# Reading a nanobody interface on a mycobacterial HIT protein

An aspartate sits in a loop of our target, a HIT domain-containing protein from Mycobacterium, with a negative charge amid prolines, a methionine and a phenylalanine. What should a nanobody offer such a surface? Every structure here is computed, and every verdict on binding is a prediction from a modelled interface, not a measurement.

Target: MSESCVLCRTRDGGVPLPKVYKDDLVFAIDVPPDMPFYLGPVHFLVIPNKHVPSALYLTDDDAALAGRLFAVAAKLAREKGIANTGFRLVTNAGPDANQTVFHFHLHCIGGRKLRDEC

Starting nanobody: QVQLQESGGGLVQAGGSLRLSCAASGNIISRYPTGWYRQAPGKERELVASIYIRGTIGYADSVKGRFTISRDNAKNTVYLQMNSLKPEDTAVYYCAALDPRTGNLFDFLQGKVDYWGQGTQVTVSS

Predicted starting complex, target first:
């Protein structure tokens, strides 16, 4: 377990950020609405329990994990009322993608019309 | 210039209670994410309670149900009510605030914040 990884610490309850979902493979958190990277009105992260630095480090052995990440994102999207209006899933890998936390996380963003840019 | 000052620390027996206060200069308590960190001897600082600009509150599992963060915007003060204290709660407690224009959620959670108080010692005897 990496004590320096903020998402590992969040998984383990070591930081004050409420989890909105947890199972044997993944967990999810809501992004607080008034933080700089909040893109809501619906914005949450789905995160593997396993410390995977980015999408670049997923392998075929992680197929069940990868499927669970997307399935949980869809489940939470339905619960949060954005299934019919749509949502965007984003993960950043590397410096050109502005990755600053090196534990894979899948953003789910919705609840408004999203722009068509990267 | 923003300044943060903690008070209310002390020695207390296990099972007891203390209330910490963090007085801020200026009108920042309603505008900046604010939290309580603690640092036990030989350990890294850890964020145990947070309150965000719009009032969302979070707690680390180690204190959930025992600690309550609150704020009084008129007094520019954040509080930490600590109940059912345990010897492992012994630490220096720091109030901290992050300027949301220059920092993000992970900066706040990792202790990369703009303003720190001087700290107040809490000692819980068994």
């Amino acid at each position: 377990m990496s004590e320096s990884c903020v998402l590992c610490r969040t998984r383990d309850g070591g930081v004050p950020l409420p989890k909105v979902y947890k199972d044997d493979l993944v967990f999810a958190i809501d992004v607080p609405p008034d933080m700089p990277f909040y893109l809501g009105p619906v914005h949450f992260l789905v995160i593997p329990n396993k410390h995977v630095p980015s999408a670049l480090y997923l392998t075929d052995d992680d197929a069940a994990l990868a499927g669970r990440l997307f399935a949980v994102a869809a489940k939470l999207a339905r619960e949060k009322g954005i299934a019919n209006t749509g949502f965007r899933l984003v993960t950043n890998a590397g410096p050109d993608a502005n990755q600053t936390v090196f534990h894979f996380h899948l953003h789910c963003i919705g609840g408004r019309k999203l722009r068509d840019e990267c | 210039q923003v300044q943060l000052q903690e008070s209310g620390g002390g020695l207390v027996q296990a099972g007891g209670s203390l209330r910490l206060s963090c007085a801020a200069s200026g009108n920042i308590i309603s505008r900046y994410p604010t939290g309580w960190y603690r640092q036990a001897p030989g350990k890294e600082r850890e964020l145990v309670a947070s309150i965000y600009i719009r009032g969302t509150i979070g707690y680390a599992d180690s204190v959930k149900g025992r600690f309550t963060i609150s704020r009084d915007n008129a007094k520019n003060t954040v509080y930490l009510q600590m109940n059912s204290l345990k010897p492992e709660d012994t630490a220096v407690y720091y109030c901290a605030a992050l300027d949301p224009r220059t920092g993000n959620l992970f900066d706040f959670l990792q202790g990369k914040v703009d303003y720190w108080g001087q700290g107040t010692q809490v000692t819980v005897s068994s």

Numbering runs sequentially along each chain, with no antibody scheme. Swaps are always in the binder, and target residues are marked as such.

At the outset, the binder's CDR2 loop meets target P32, D34 and M35, while CDR3 reaches a hydrophobic patch including target V6, F37 and V101. Its framework lies against target G13, V15 and P16. We compare each candidate with the current lead, initially this starting design.

## L98A and P100H

Problem: In CDR3, L98 grazes target M35, and P100 grazes target D34 and P36. Can you tell me whether binding to the target gets worse or better with this candidate?

Solution: Much worse, the prediction says, and no reliable pose emerges. Such light contacts explain little, though both residues may help shape CDR3.

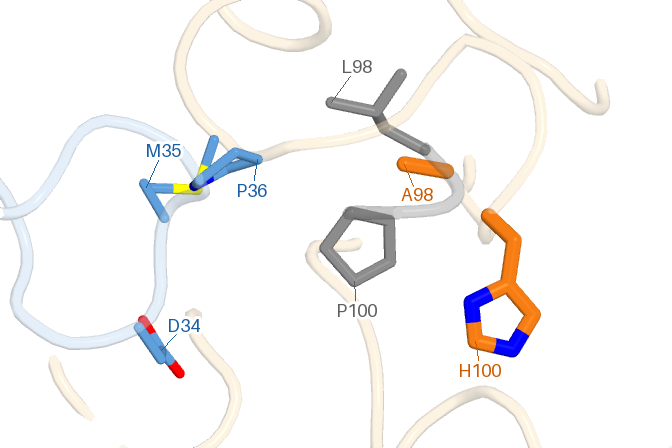
P100H and L98A, laid onto the earlier pose near target D34, M35 and P36, with old side chains gray, new ones orange and target residues blue. These views use one predicted model apiece and draw its polar contacts as dashes; the description keeps to bonds found in a majority of the models.

## L98Y and N104D

Problem: L98 brushes target M35, and N104, also in CDR3, rests on target F37. Do the swaps weaken or strengthen binding?

Solution: They weaken predicted binding greatly, leaving the placement uncertain. Tyrosine may crowd the loop, or a new charge may sit badly beside a hydrophobic ring.

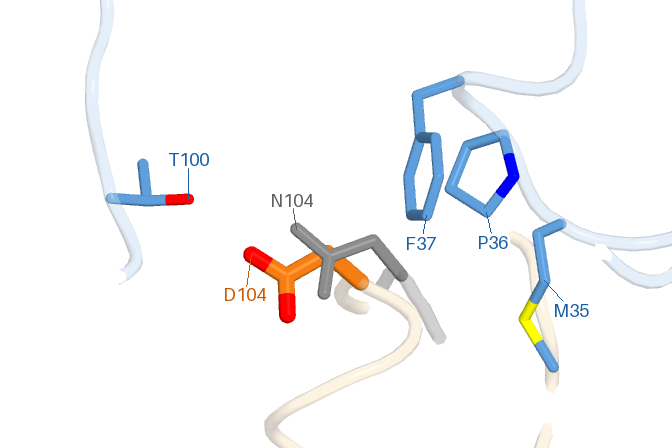
N104D beside target M35, P36 and F37.

## Y52L and L109A

Problem: CDR2's Y52 lies against target P32, D34 and M35, and CDR3's L109 against target V6. How does this pair look for binding?

Solution: Poor: modelled binding deteriorates, with no dependable pose. Both side chains shrink, so lost packing is plausible, but we cannot say whose.

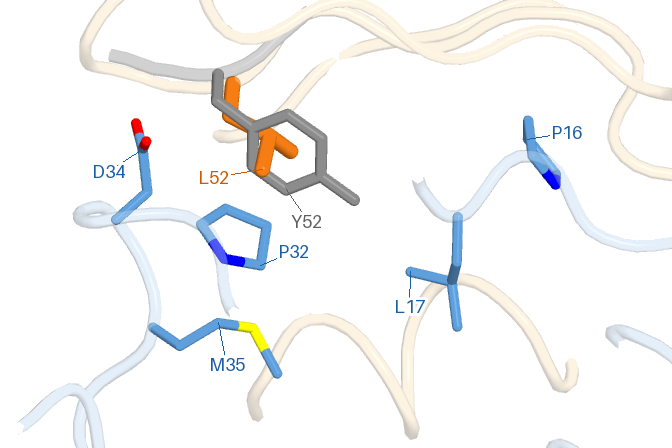
Y52L among target L17, P32, D34 and M35.

## R54K and Y59Q

Problem: In CDR2, R54 contacts target D34 and hydrogen-bonds to it through its backbone, while Y59 skims target V15 and P16. Is this candidate affinity-enhancing, affinity-reducing or neutral?

Solution: About neutral in the model, so the lead stays. K54 still contacts D34 without the hydrogen bond, and Q59 remains peripheral. Keeping a long, positive side chain near the aspartate may soften the change.

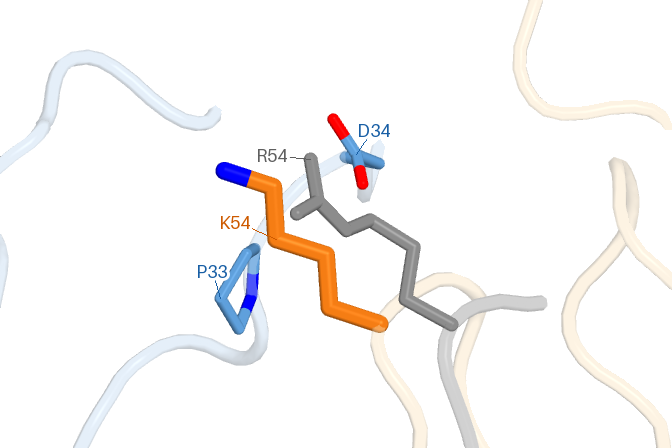
R54K next to target P33 and D34.

## R54K and G103V

Problem: R54 bonds to target D34, and G103 in CDR3 just reaches target P36. Does binding get better or worse?

Solution: Far worse, most likely, and the model finds no convincing pose. Since R54K was tolerated with Y59Q, suspicion falls on G103V: branched valine may not fit a turn that glycine allows.

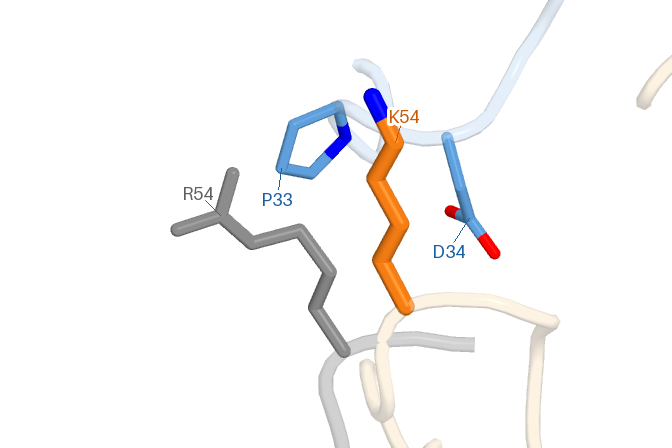
R54K with target P33 and D34.

## Y59F and F106I

Problem: Y59 lightly touches target V15 and P16, while CDR3's F106 nestles among target V6, L7, F37 and V101. Is binding strengthened or weakened?

Solution: Sharply weakened, we predict, with no settled pose. Position 59 has already accepted glutamine, so F106I is the likelier cause. Isoleucine is hydrophobic but lacks the ring's broad face.

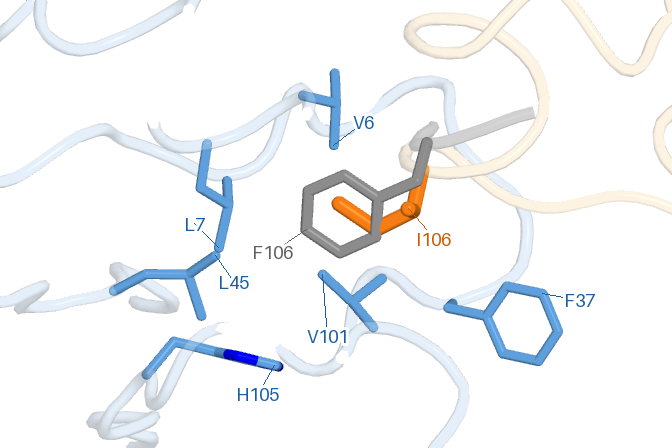
F106I amid target V6, L7, F37 and V101.

## R54H, T56Y, G58L and Y59V

Problem: In CDR2, R54 bonds to target D34, and T56 has no steady partner. G58 grazes target P16 and P18, and Y59 target V15 and P16. How does binding look?

Solution: Very poor by prediction, and the pose is unresolved. Extra bulk at 56 and 58 could crowd the target's loops, though no swap is isolated.

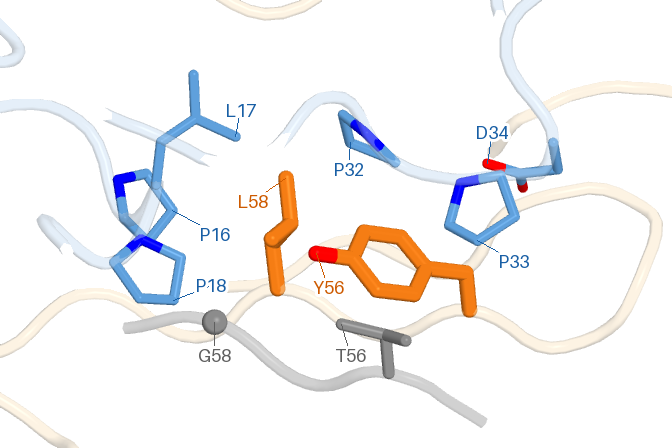
G58L and T56Y near target P16, P18, P32 and D34.

## R54H, P100I, N104E and F106G

Problem: R54 bonds to target D34, P100 brushes target D34 and P36, N104 meets target F37, and F106 fills the hydrophobic patch. Enhancing, reducing or neutral?

Solution: Strongly affinity-reducing in the model, with no trustworthy pose. Deleting the F106 ring probably leaves a hollow, although the other swaps may contribute.

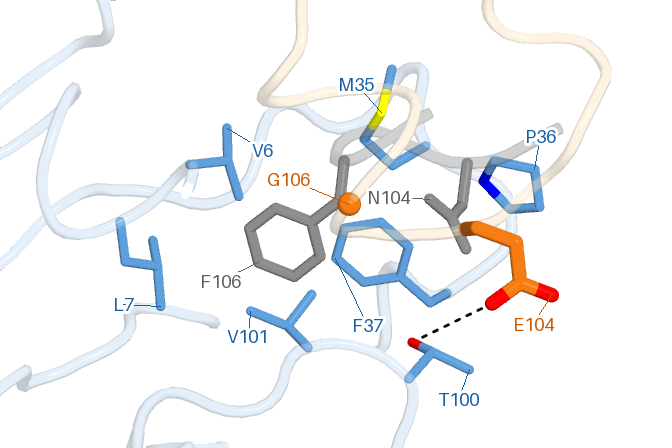
F106G and N104E near target V6, P36, F37 and V101.

## L105A and L109G

Problem: In CDR3, L105 presses on target L17, P32, M35 and F37, and L109 on target V6. Would you expect better or worse binding?

Solution: The forecast is much worse, without a credible pose. Trimming both leucines may remove too much hydrophobic surface, and glycine may also loosen the loop.

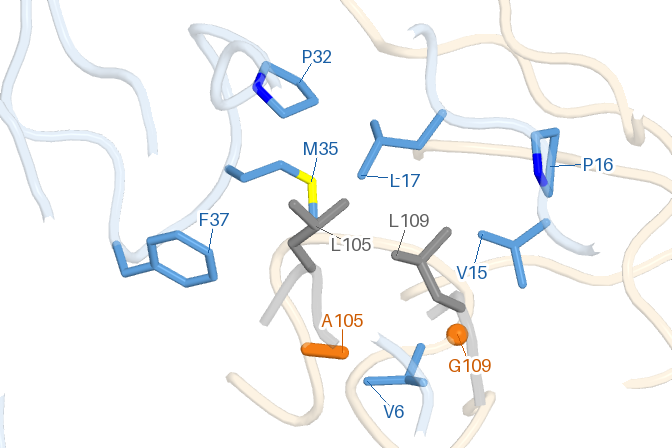
L105A and L109G, laid onto the earlier pose near target V6, L17, M35 and F37.

## I28S and L105A

Problem: I28 in CDR1 has no lasting target contact, while L105 touches target L17, P32, M35 and F37. Do these swaps weaken or strengthen binding?

Solution: They strengthen it in the model, and both enter the new lead. The pose shifts: A105 meets target D34 and M35, while S28 stays off the interface. Binder T56 now touches target P32 and hydrogen-bonds to D34, and framework D61 forms a salt bridge with target K19. Binder P33, I53 and N104 lose their packing on target M35, D34 and F37, respectively.

Perhaps the smaller alanine lets the nanobody reseat, though I28S may contribute. This also makes L109G the stronger suspect in the previous candidate.

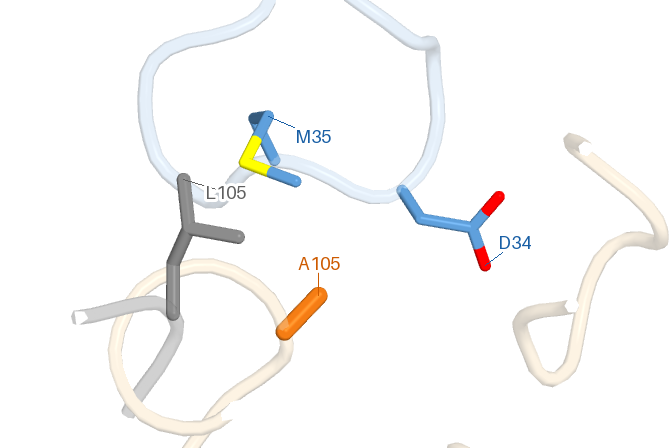
L105A by target D34 and M35, with the old binder laid onto the new pose.

## R54F and A105Y

Problem: R54 now hydrogen-bonds to target D34 and the backbone of target P33, and A105 sits against target D34 and M35. What is the outlook for binding?

Solution: Poor: computed binding falls steeply, and no pose is secure. Tyrosine may overfill alanine's space, while phenylalanine removes a positive charge beside the aspartate.

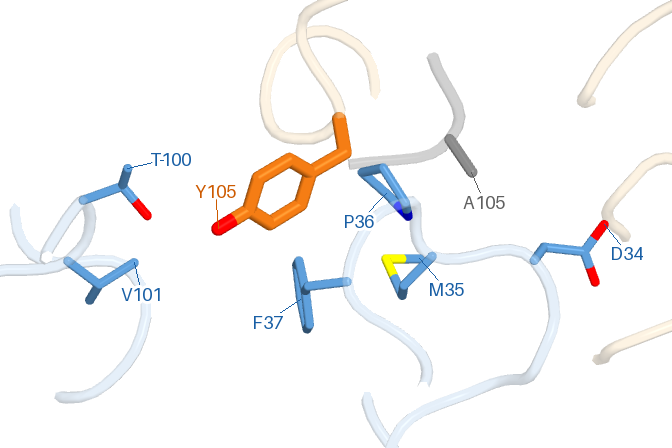
A105Y, laid onto the earlier pose among target D34, M35, P36 and F37.

## G55R and T56N

Problem: CDR2's G55 skims target D34, while T56 hydrogen-bonds to it and touches target P32. How would you classify this candidate's affinity?

Solution: Greatly reduced, by prediction, with the pose in doubt. Arginine seems a natural partner for aspartate, but this turn may need glycine's flexibility or threonine's hydroxyl more.

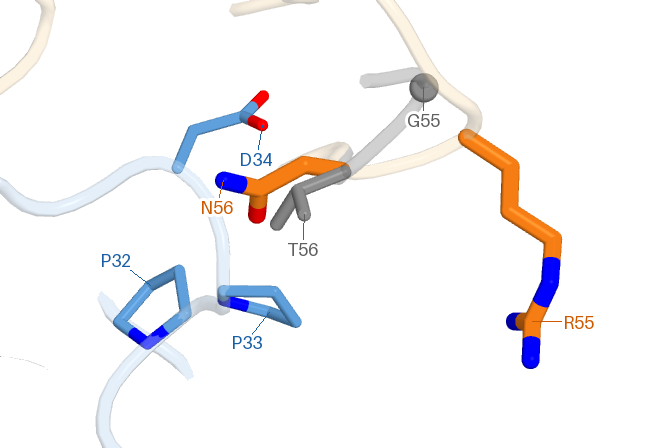
T56N and G55R beside target P32, P33 and D34.

## S50R and Y59L

Problem: In CDR2, S50 grazes target P16, and Y59 grazes target V15, P16 and L17. Better binding, or worse?

Solution: Far worse, most likely, with no clear placement in the model. There may be no room for a long, charged arginine against the proline, though Y59L could share the blame.

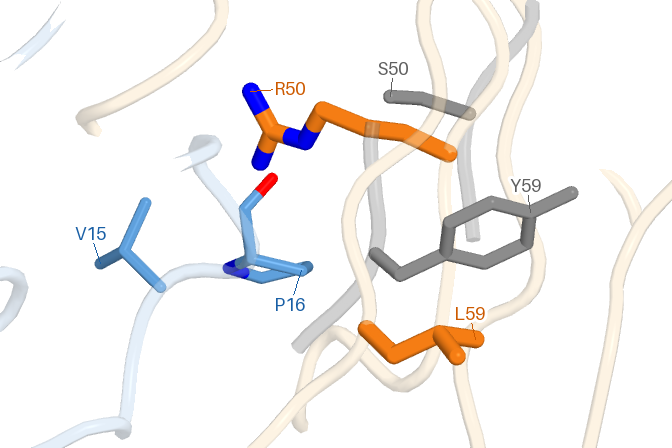
S50R and Y59L near target V15 and P16.

## I53P and L109V

Problem: The backbone of CDR2's I53 hydrogen-bonds to target D34, and L109 now lies on target V15, P16 and L17. Does the pair weaken or strengthen binding?

Solution: Modelled binding strengthens, and both swaps pass into the current lead. V109 keeps the same partners, P53 only brushes target D34, and binder Y52 loses target M35. These contacts do not explain the gain. Proline may stiffen CDR2 in a useful shape.

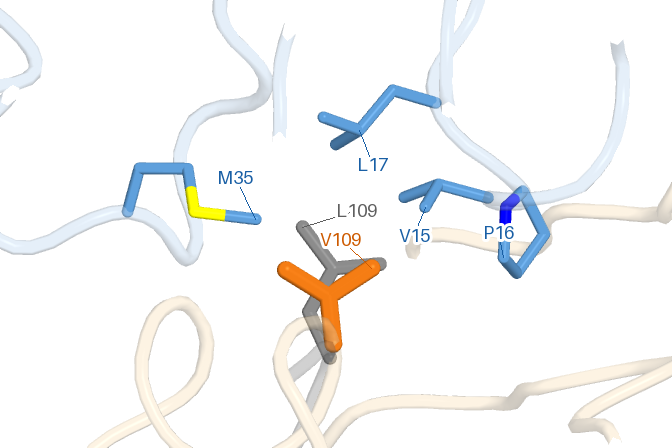
L109V against target V15, P16, L17 and M35.

## S28I, P53V, T56S and K112N

Problem: S28 and CDR3's K112 have no steady target contacts. P53 brushes target D34, while T56 hydrogen-bonds to it and touches target P32. How does binding fare?

Solution: Badly: it drops far in the prediction, and the pose is unreliable. Serine keeps the hydroxyl, so undoing S28 or P53 may matter more, but we cannot separate them.

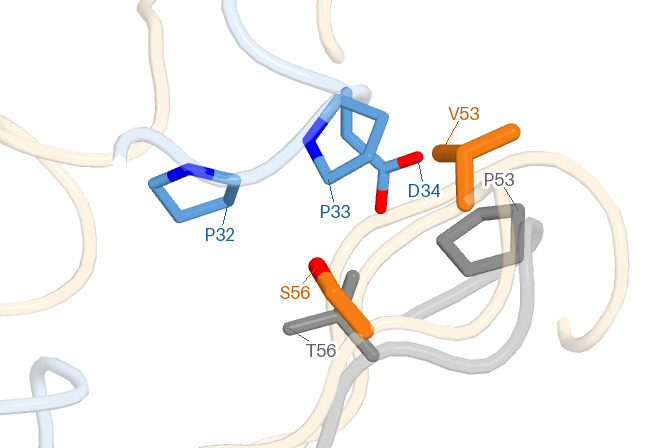
T56S and P53V by target P32, P33 and D34.

## Y52L, G55T, Y59D and N104Q

Problem: Y52 rests on target D34, G55 grazes it, Y59 skims target P16, and N104 meets target P36. Enhancing, reducing or neutral?

Solution: Strongly reducing, the model suggests. L52 touches target P32 and D34, T55 hydrogen-bonds to D34, and both T55 and binder I57 reach P32. D59 and Q104 keep the old partners. However, binder T56 loses P32 and its side-chain bond to D34, and binder D61 loses its backbone bond with target G13. The new contacts apparently displace more useful ones.

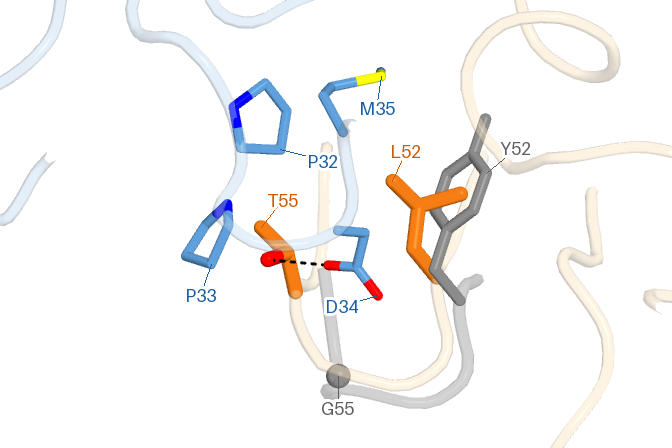
G55T and Y52L beside target P32, D34 and M35.

## R54Y, Y59W, N104M and F106V

Problem: R54 engages target P33 and D34, Y59 brushes target P16, and N104 touches target P36. F106 lies among target V6, M35, P36, F37 and V101. Does binding get better or worse?

Solution: Much worse, we predict, with no firm pose. Valine probably underfills the ring's space, although the accompanying swaps cloud the reading.

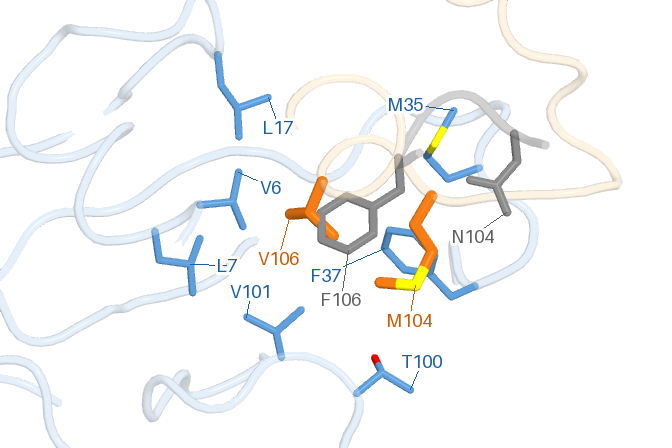
F106V and N104M near target V6, M35, F37 and V101.

## R31K, Y52G, T56S and V109L

Problem: CDR1's R31 has no stable target contact. Y52 rests on target D34, T56 bonds to it and touches target P32, and V109 covers target V15, P16 and L17. Is binding weakened or strengthened?

Solution: Strengthened, by prediction, and all these swaps are kept. K31 remains off the interface, and G52 only grazes target D34. S56 hydrogen-bonds to both the side chain and backbone of D34, and binder G55 adds a bond from its own backbone. L109 covers target P16, L17 and M35, while binder A105 loses M35. Removing tyrosine's bulk may let CDR2 close around the aspartate, but no swap can take sole credit.

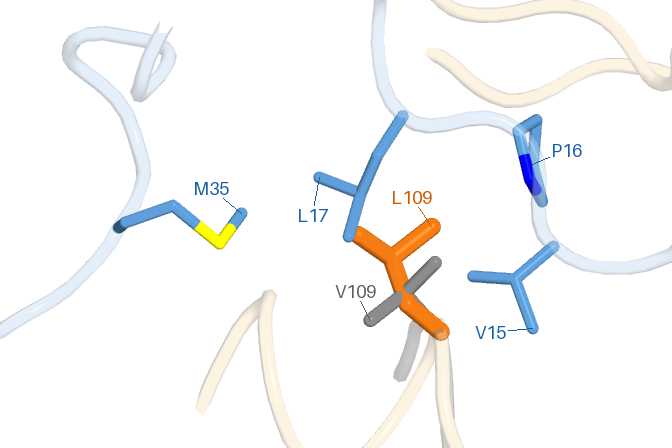
V109L among target V15, P16, L17 and M35.

## What the target asks for

That candidate is the best overall, with a confidently modelled interface and predicted binding far better than at the start. It carries I28S, R31K, Y52G, I53P, T56S and L105A, with leucine restored at 109.

Final nanobody: QVQLQESGGGLVQAGGSLRLSCAASGNSISKYPTGWYRQAPGKERELVASIGPRGSIGYADSVKGRFTISRDNAKNTVYLQMNSLKPEDTAVYYCAALDPRTGNAFDFLQGKVDYWGQGTQVTVSS

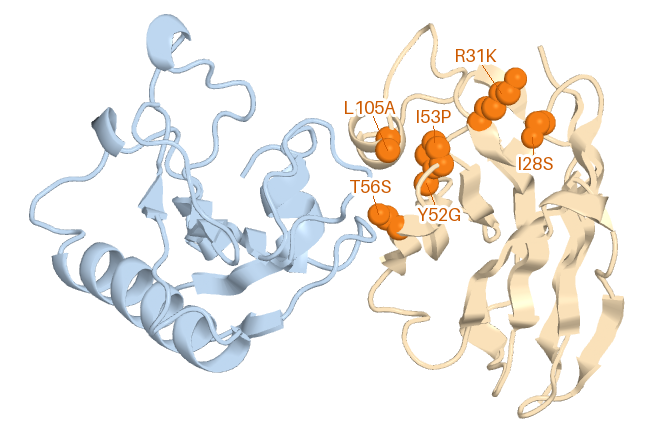
The final complex, with the target pale blue, the binder pale orange and side chains that differ from the start as orange spheres.

The predictions favor a compact CDR2 turn that surrounds target D34 with hydrogen bonds from the backbones of binder R54, G55 and S56. That suggests a long, positive residue at 54, glycine at 55 and a small hydroxyl side chain at 56. Glycine at 52 and proline at 53 accompany this arrangement.

In CDR3, they favor the F106 ring against target V6, M35, P36, F37 and V101, a small alanine at 105, and leucine or valine at 109 over target P16 and L17. Around the edges, binder N104 meets target P36, Q110 meets target V6 and framework L47 meets target P16. Acidic binder D61 pairs with target K19 and bonds to the backbone of target G13.

The models argue against shrinking 106, cutting 109 to alanine or glycine, and adding bulk at 50, 55, 58, 103 or 105. Every candidate combined swaps, so these preferences remain inferences for an experiment to test.